The target was a bacterial nucleotidyltransferase.

Target sequence: MEGKNSRWQFRLKSHSDALASIEEIIPRYKDLNELEKDGLVQRFEFTVELVWKVMQDYLRETGYQGLSGPRPVIIQMGADGLIDPFMWNEILSTRNELSHIYDEDRSREHLDHIIFDYIPTLQQFQNKMLNLV

Starting minibinder sequence: PRINYRKNIFKLLQKYLKKYAGPKNDKKVEKAFDKLVKEYDELEEDEDEDDDDWDEKEEKKDQKFFDAAWELLKALEKLKKKKKQ

The two are predicted to dock like this:
Amino acid sequence: MEGKNSRWQFRLKSHSDALASIEEIIPRYKDLNELEKDGLVQRFEFTVELVWKVMQDYLRETGYQGLSGPRPVIIQMGADGLIDPFMWNEILSTRNELSHIYDEDRSREHLDHIIFDYIPTLQQFQNKMLNLV
Amino acid sequence: PRINYRKNIFKLLQKYLKKYAGPKNDKKVEKAFDKLVKEYDELEEDEDEDDDDWDEKEEKKDQKFFDAAWELLKALEKLKKKKKQ
């Protein structure tokens, strides 16, 4: 049965825990103070870091070699029809921008996109990968 | 094989190019596509590694291909936003 515990399935569990930590905050989004907003951004960055590694582990298990790093992994996942590569390009670009921002006000400018565009996309990916188990 | 998954990426981006660029060609999209074609052709020329040594040169060529693919995707994203209507 294809439900054996593979590396990408173990990492998917870690990704799911990180995503859940964001999901618990979402109902209070409009009531978050600045520290909580900064924490949400940091949780998003961490969650995105985990998710492309899930993708990398998945692709390697299916036989792809030489795919290292988030860009080749996301493009190949798109070519395989598992994700929308335009949305995931935007997600990765935002995560990369956030990792270089030293101004918390500029980091918070991404919050609406994170909550309303990127988190639902991460949830869709999580559900898709769980259905492969 | 490696060639097959790179070919799938190339075909995907050609499909997006046709869909979003159409008869209106953006200079940035054309430059990014020309770069992708160049890097793809270079990968096909060097794919006869007979002694199993995958070295830094092969990794850098893959990096250049994926960087070109990423830049084309970014350029197409801008065209996609214009066509979302």

All structures and binding outcomes here were predicted by computer, and none was measured.

## Candidate 1: N8I

N8I, in the binder's first helix, lowered predicted affinity. The asparagine had only grazed target A79, and with isoleucine the binder could not be placed reliably on the target. So slight a contact did not explain the loss, although a greasy, branched side chain may have suited this peripheral site less than a polar one. The starting design remained the parent sequence.

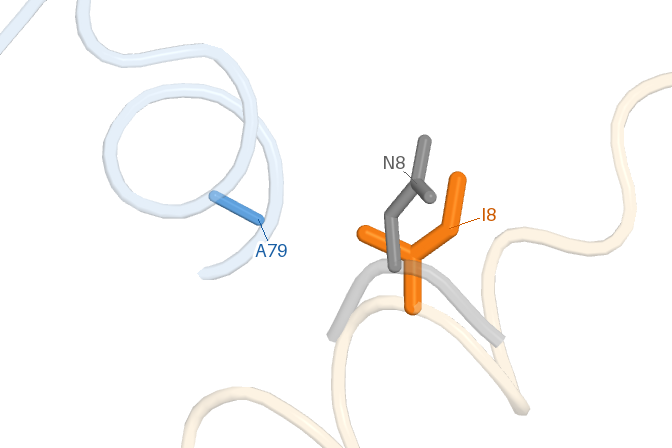
N8I beside target A79, with the old side chain in gray, the new one in orange and the target in blue. Dashes in these pictures mark polar contacts in a single prediction; some don't hold up in repeat predictions, and the text doesn't count them.

## Candidate 2: D62S and L76H

Predicted affinity fell when D62S and L76H were made together in the third helix. Binder D62 had made no consistent contact, whereas L76 had rested against target F86. The variant's binding position was uncertain. Putting a more polar histidine against that aromatic ring was the likelier cause, but the changes were not separated, and neither was kept.

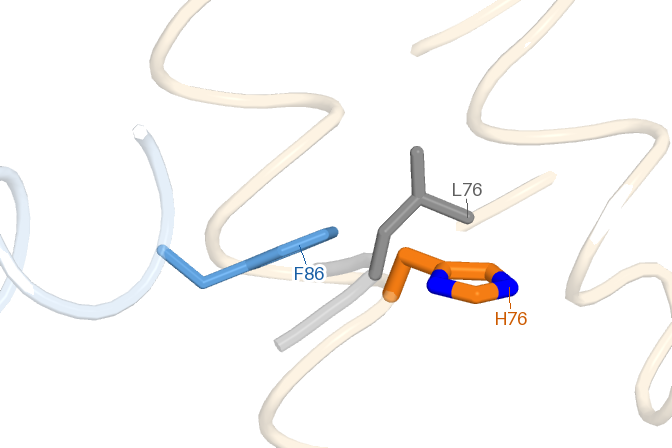
L76H near target F86, with the variant overlaid on the parent's pose.

## Candidate 3: I9Y and W70E

Pairing I9Y in the first helix with W70E in the third gave lower predicted affinity. Binder I9 had lain against target I75 and Q76, and W70 had spread across target R71, I75, N89 and L92. No dependable complex emerged. Glutamate probably could not replace the broad nonpolar face of tryptophan, and tyrosine may have crowded position 9. Both changes were dropped.

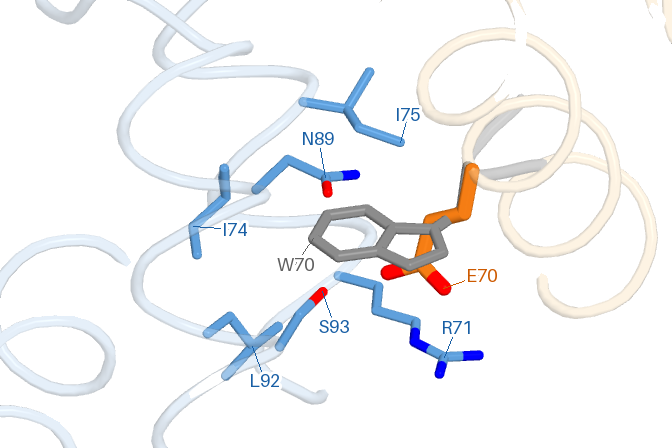
W70E overlaid on the parent's pose, among target R71, I74, I75, N89, L92 and S93.

## Candidate 4: A69N

With A69N in the third helix, predicted affinity was lower. The alanine had just brushed target I75, and the variant had no well-defined placement. A larger, polar amide may have been hard to accommodate beside a hydrophobic side chain that offered no hydrogen bond. Alanine was retained.

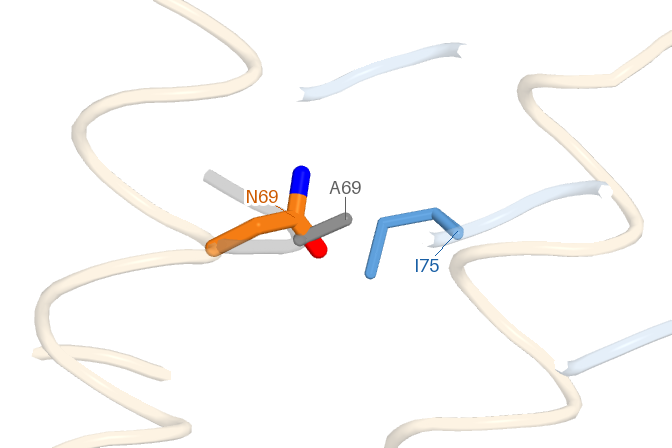
A69N next to target I75.

## Candidate 5: F66Y

F66Y, in the third helix, raised predicted affinity. The tyrosine kept phenylalanine's packing against target L67 and P72 and added a hydrogen bond to target Q76. Elsewhere, binder E59 gained a hydrogen bond to target S68, while binder Y5 lost contact with target L67. The benefit plausibly came from reaching a polar partner without giving up the ring's fit. This candidate became the parent sequence.

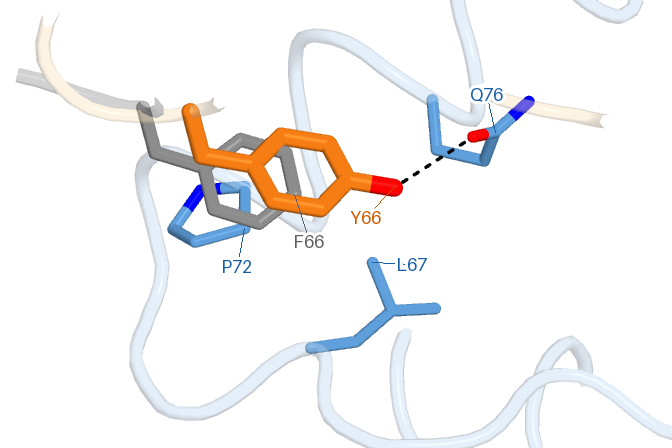
F66Y with target L67, P72 and Q76.

## Candidate 6: Y16I

The first-helix change Y16I led to lower predicted affinity. Tyrosine had covered target P85 and F86, but isoleucine reached only F86. Binder L73 picked up contact with target N89, evidently without making up the difference. Aromatic rings often stack well against proline, which may explain the value of Y16. The parent sequence stood.

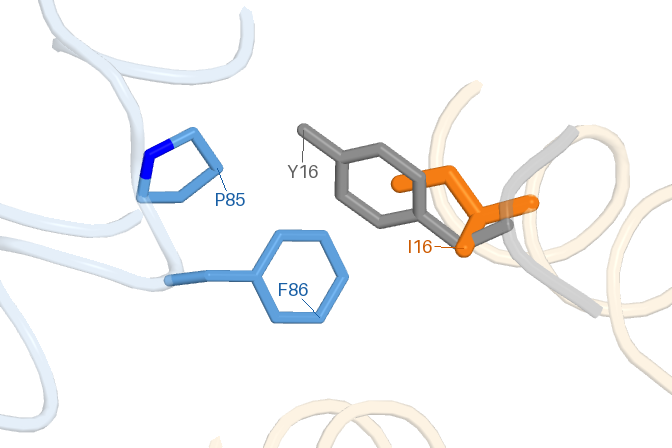
Y16I beside target P85 and F86.

## Candidate 7: A69L

Predicted affinity was much lower with A69L. In the parent sequence, this third-helix alanine sat against target I75, and with leucine no convincing binding arrangement was found. Since polar asparagine and nonpolar leucine had both done worse here, lack of room seemed a better explanation than polarity alone. The change was discarded.

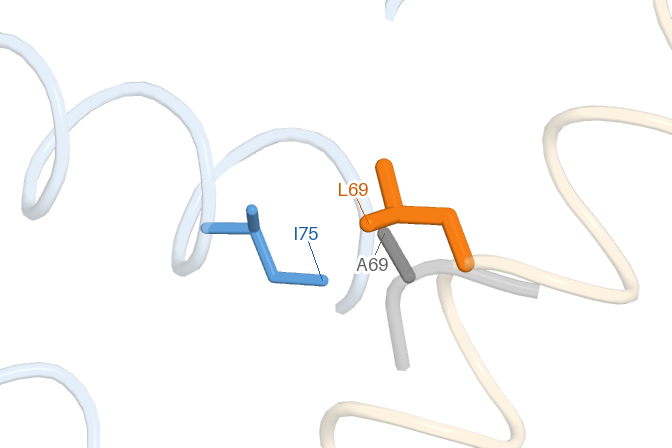
A69L near target I75, with the variant superimposed on the parent's pose.

## Candidate 8: Y20V

Y20V, in the first helix, reduced predicted affinity. The tyrosine had been among the binder side chains surrounding target F86. The variant's placement was too uncertain to assign contacts, but a short valine probably could not reach as far or offer as much surface to that ring. Y20 stayed.

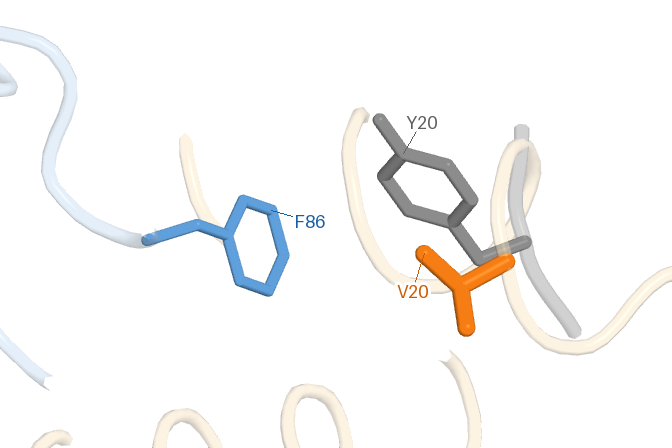
Y20V beside target F86.

## Candidate 9: L73K

L73K in the third helix sent predicted affinity far lower. The leucine had nestled against target P85 and F86, and the lysine variant yielded no trustworthy complex. Burying a charge against these nonpolar rings would be expected to cost hydration without supplying a compensating partner. The change was not carried forward.

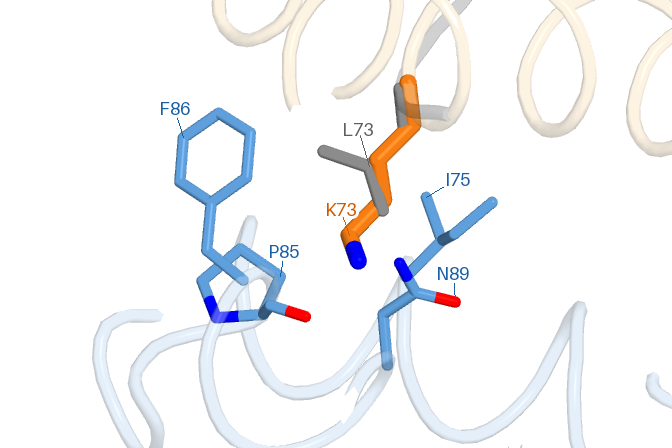
L73K overlaid on the parent's pose, with target I75, P85, F86 and N89.

## Candidate 10: Q63M

Q63M left predicted affinity about the same. On the third helix, glutamine had only skimmed target S68, whereas methionine leaned against target P72. The new nonpolar contact brought no evident benefit, suggesting that this position contributed little, and the parent sequence kept Q63.

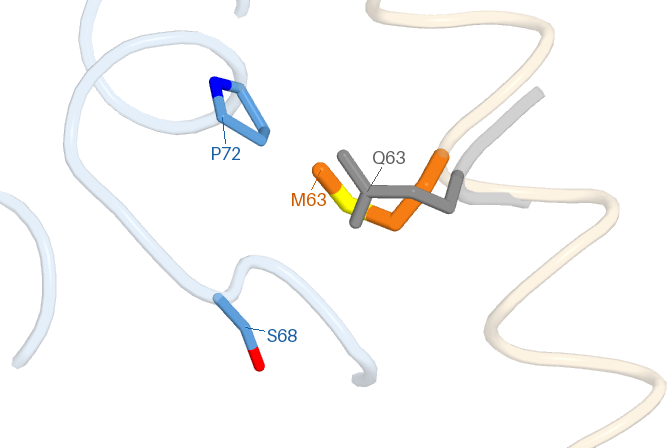
Q63M with target S68 and P72.

## Candidate 11: E77N

Predicted affinity was much higher after E77N in the third helix. The glutamate had touched target F86 and hydrogen-bonded to target N89, but it also held a negative charge close to target E90. Asparagine kept the F86 contact and formed a hydrogen bond to E90, while binder K81 gained a salt bridge with that same glutamate.

Replacing repulsion with attraction was the likely reason. The gain came despite lost contacts between binder I9 and target Q76, binder W54 and target Q65, and binder E59 and target S68. E77N joined F66Y in the parent sequence.

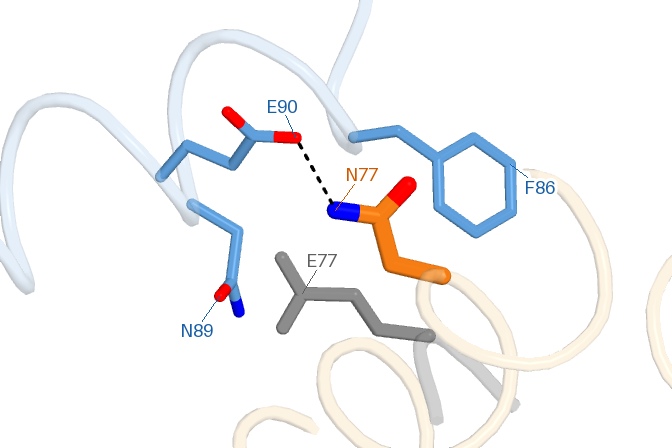
E77N with target F86, N89 and E90.

## Candidate 12: Y5I and Y16V

Together, Y5I and Y16V in the first helix lowered predicted affinity sharply. Binder Y5 had contacted target Y64 and Q76 and hydrogen-bonded to the backbone of target Q65, but isoleucine retained only Y64. Binder V16 kept target F86 and lost P85, as I16 had. Both smaller side chains gave up interactions, so the loss could not be assigned to either alone. Both tyrosines were retained.

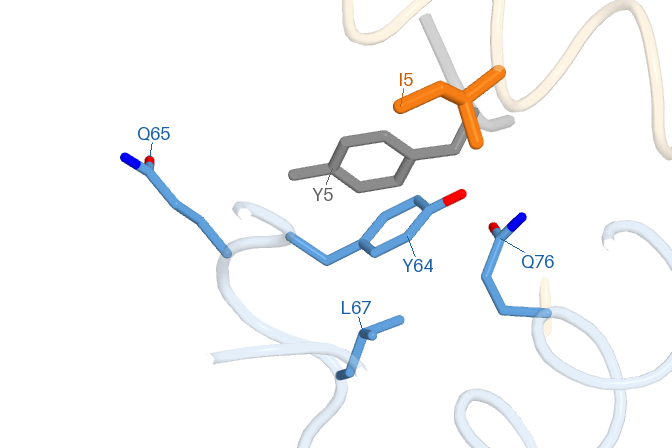
Y5I among target Y64, Q65, L67 and Q76.

## Candidate 13: E71D

E71D made no appreciable difference to predicted affinity. Binder E71, on the third helix, had made only glancing contact with target R71, and the shorter aspartate had no regular partner. Despite their opposite charges, the original pair apparently added little. The parent sequence was unchanged.

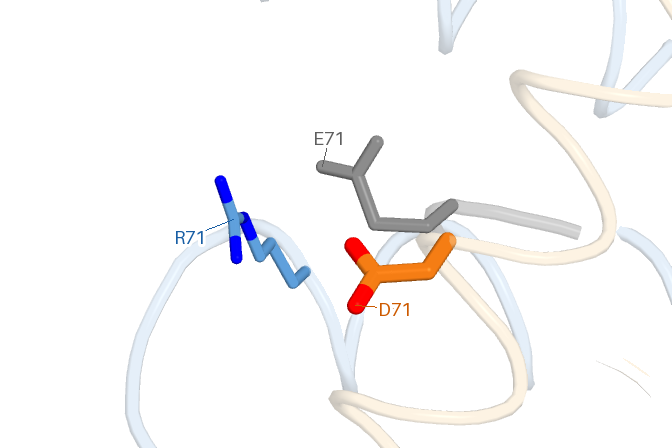
Binder E71D near target R71.

## Candidate 14: I9V and K74Q

Combining I9V in the first helix with K74Q in the third gave higher predicted affinity. Binder I9 had contacted only target I75 in the parent sequence, while the smaller valine met I75, Q76 and A79. Binder position 74 stayed marginal, with lysine grazing target N89 and glutamine grazing N89 and S93.

The backbone of binder Y5 also gained a hydrogen bond to target Q76, and binder A69 settled against target I75. Valine may have let the helices sit closer to the target, though neither change was tested alone. Both entered the parent sequence.

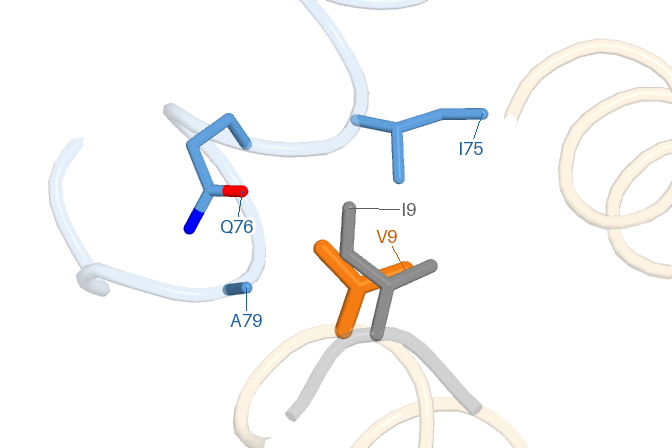
I9V with target I75, Q76 and A79.

## Candidate 15: V9L and L12Y

Predicted affinity dropped with V9L and L12Y, both in the first helix. Binder L9 kept target I75 and A79 but lost Q76. Where binder L12 had touched only target A79, tyrosine also reached G78 and P85 and hydrogen-bonded to the G78 backbone.

The surrounding packing shifted: binder L13 and L73 gained contact with target I75 as A69 and W70 lost it, and binder Y16 lost target P85. The combined bulk may have displaced interactions worth more than those it created. Neither change was kept.

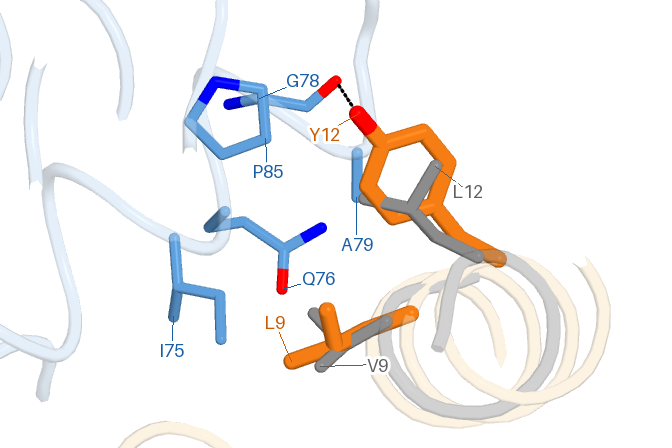
V9L and L12Y with target I75, Q76, G78, A79 and P85.

## Candidate 16: D62Q

After D62Q in the third helix, predicted affinity was essentially unchanged. Aspartate had lightly touched target G66 and L67, while glutamine hydrogen-bonded to the backbone of target Q65 and G66. Bonds to this loop may merely have replaced bonds to water. The parent sequence kept D62.

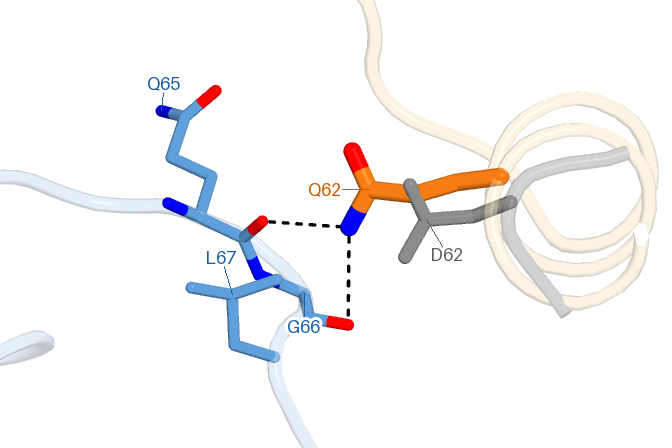
D62Q beside target Q65, G66 and L67.

## Candidate 17: E42D

E42D, in the second helix, produced similar predicted affinity. Neither side chain engaged the target consistently, and shortening the residue preserved its charge, so there was little reason for the interface to respond. The change was not adopted.

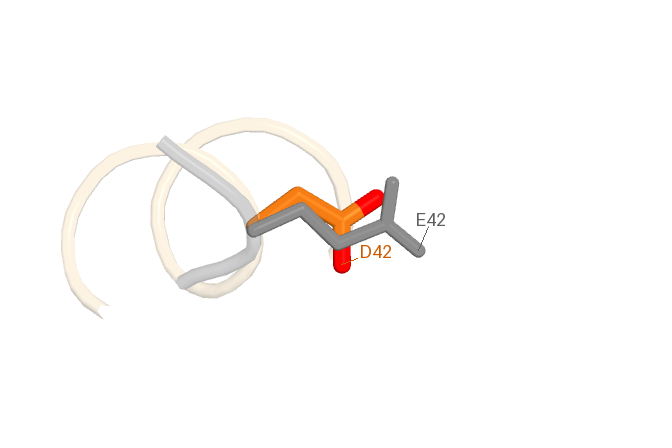
E42D, with no target residue close enough to be drawn.

## Candidate 18: Q14E

With Q14E, predicted affinity held roughly level. Although the first helix supplied much of the interface, neither glutamine nor glutamate at this position made lasting contact with the target. The added negative charge appeared to be tolerated, but the parent sequence was left as it was.

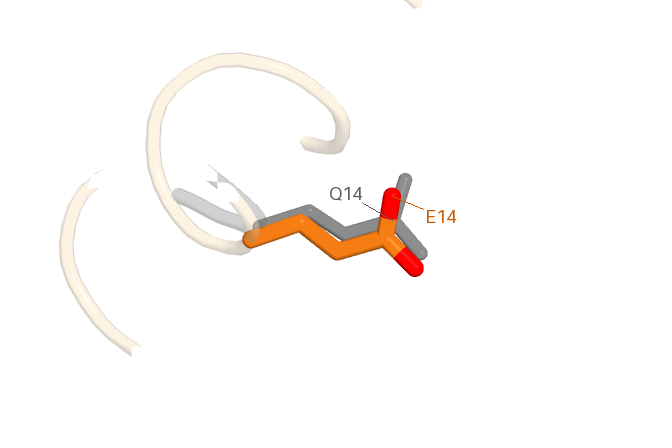
Q14E, with no target residue near enough to appear.

## Final design

The best design was candidate 14, which carried I9V, F66Y, K74Q and E77N. Its predicted affinity was much higher than that of the starting design, and its interface was modelled with confidence.

Final sequence: PRINYRKNVFKLLQKYLKKYAGPKNDKKVEKAFDKLVKEYDELEEDEDEDDDDWDEKEEKKDQKFYDAAWELLQALNKLKKKKKQ

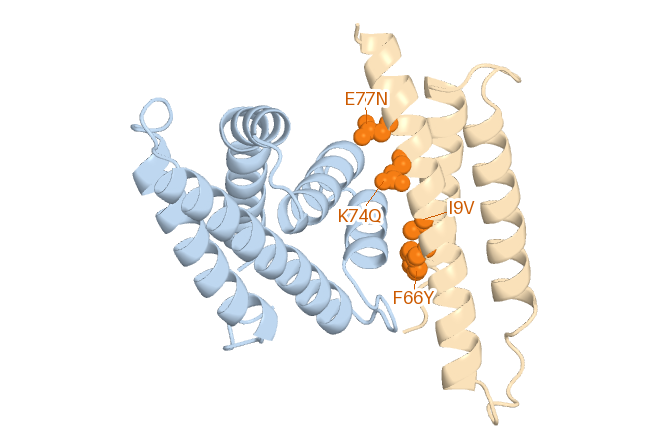
The final complex, with the target in pale blue, the binder in pale orange and the side chains that differ from the start as orange spheres.

## What the predictions favored

The predictions favored a largely aromatic and aliphatic face on the binder's first and third helices. Binder Y16, Y20, L73, L76 and K80 gathered around target F86, with Y16 and L73 also covering P85. Tyrosines at 16 and 20 did better than smaller branched residues, and leucine at 73 did far better than lysine. Binder W70 spanned target R71, I74, I75, N89 and L92, while binder Y5 engaged target Y64, Q65 and Q76. Y5, W70 and L76 looked worth keeping, though each was replaced only alongside another change.

Near target I75, small side chains were favored: alanine at binder position 69 and, less certainly, valine at 9. Polar groups helped where they preserved packing and met a suitable partner, as with binder Y66 and target Q76. The large predicted gain came from neutral N77 facing target E90, with binder K81 supplying the opposite charge.

The predictions argued against an acidic residue beside target E90, a charge against target P85 and F86, extra bulk near target I75, and trimming the interface aromatics. Added contacts from binder positions 62 and 63, and mild changes at 14, 42 and 71, left predicted affinity about the same.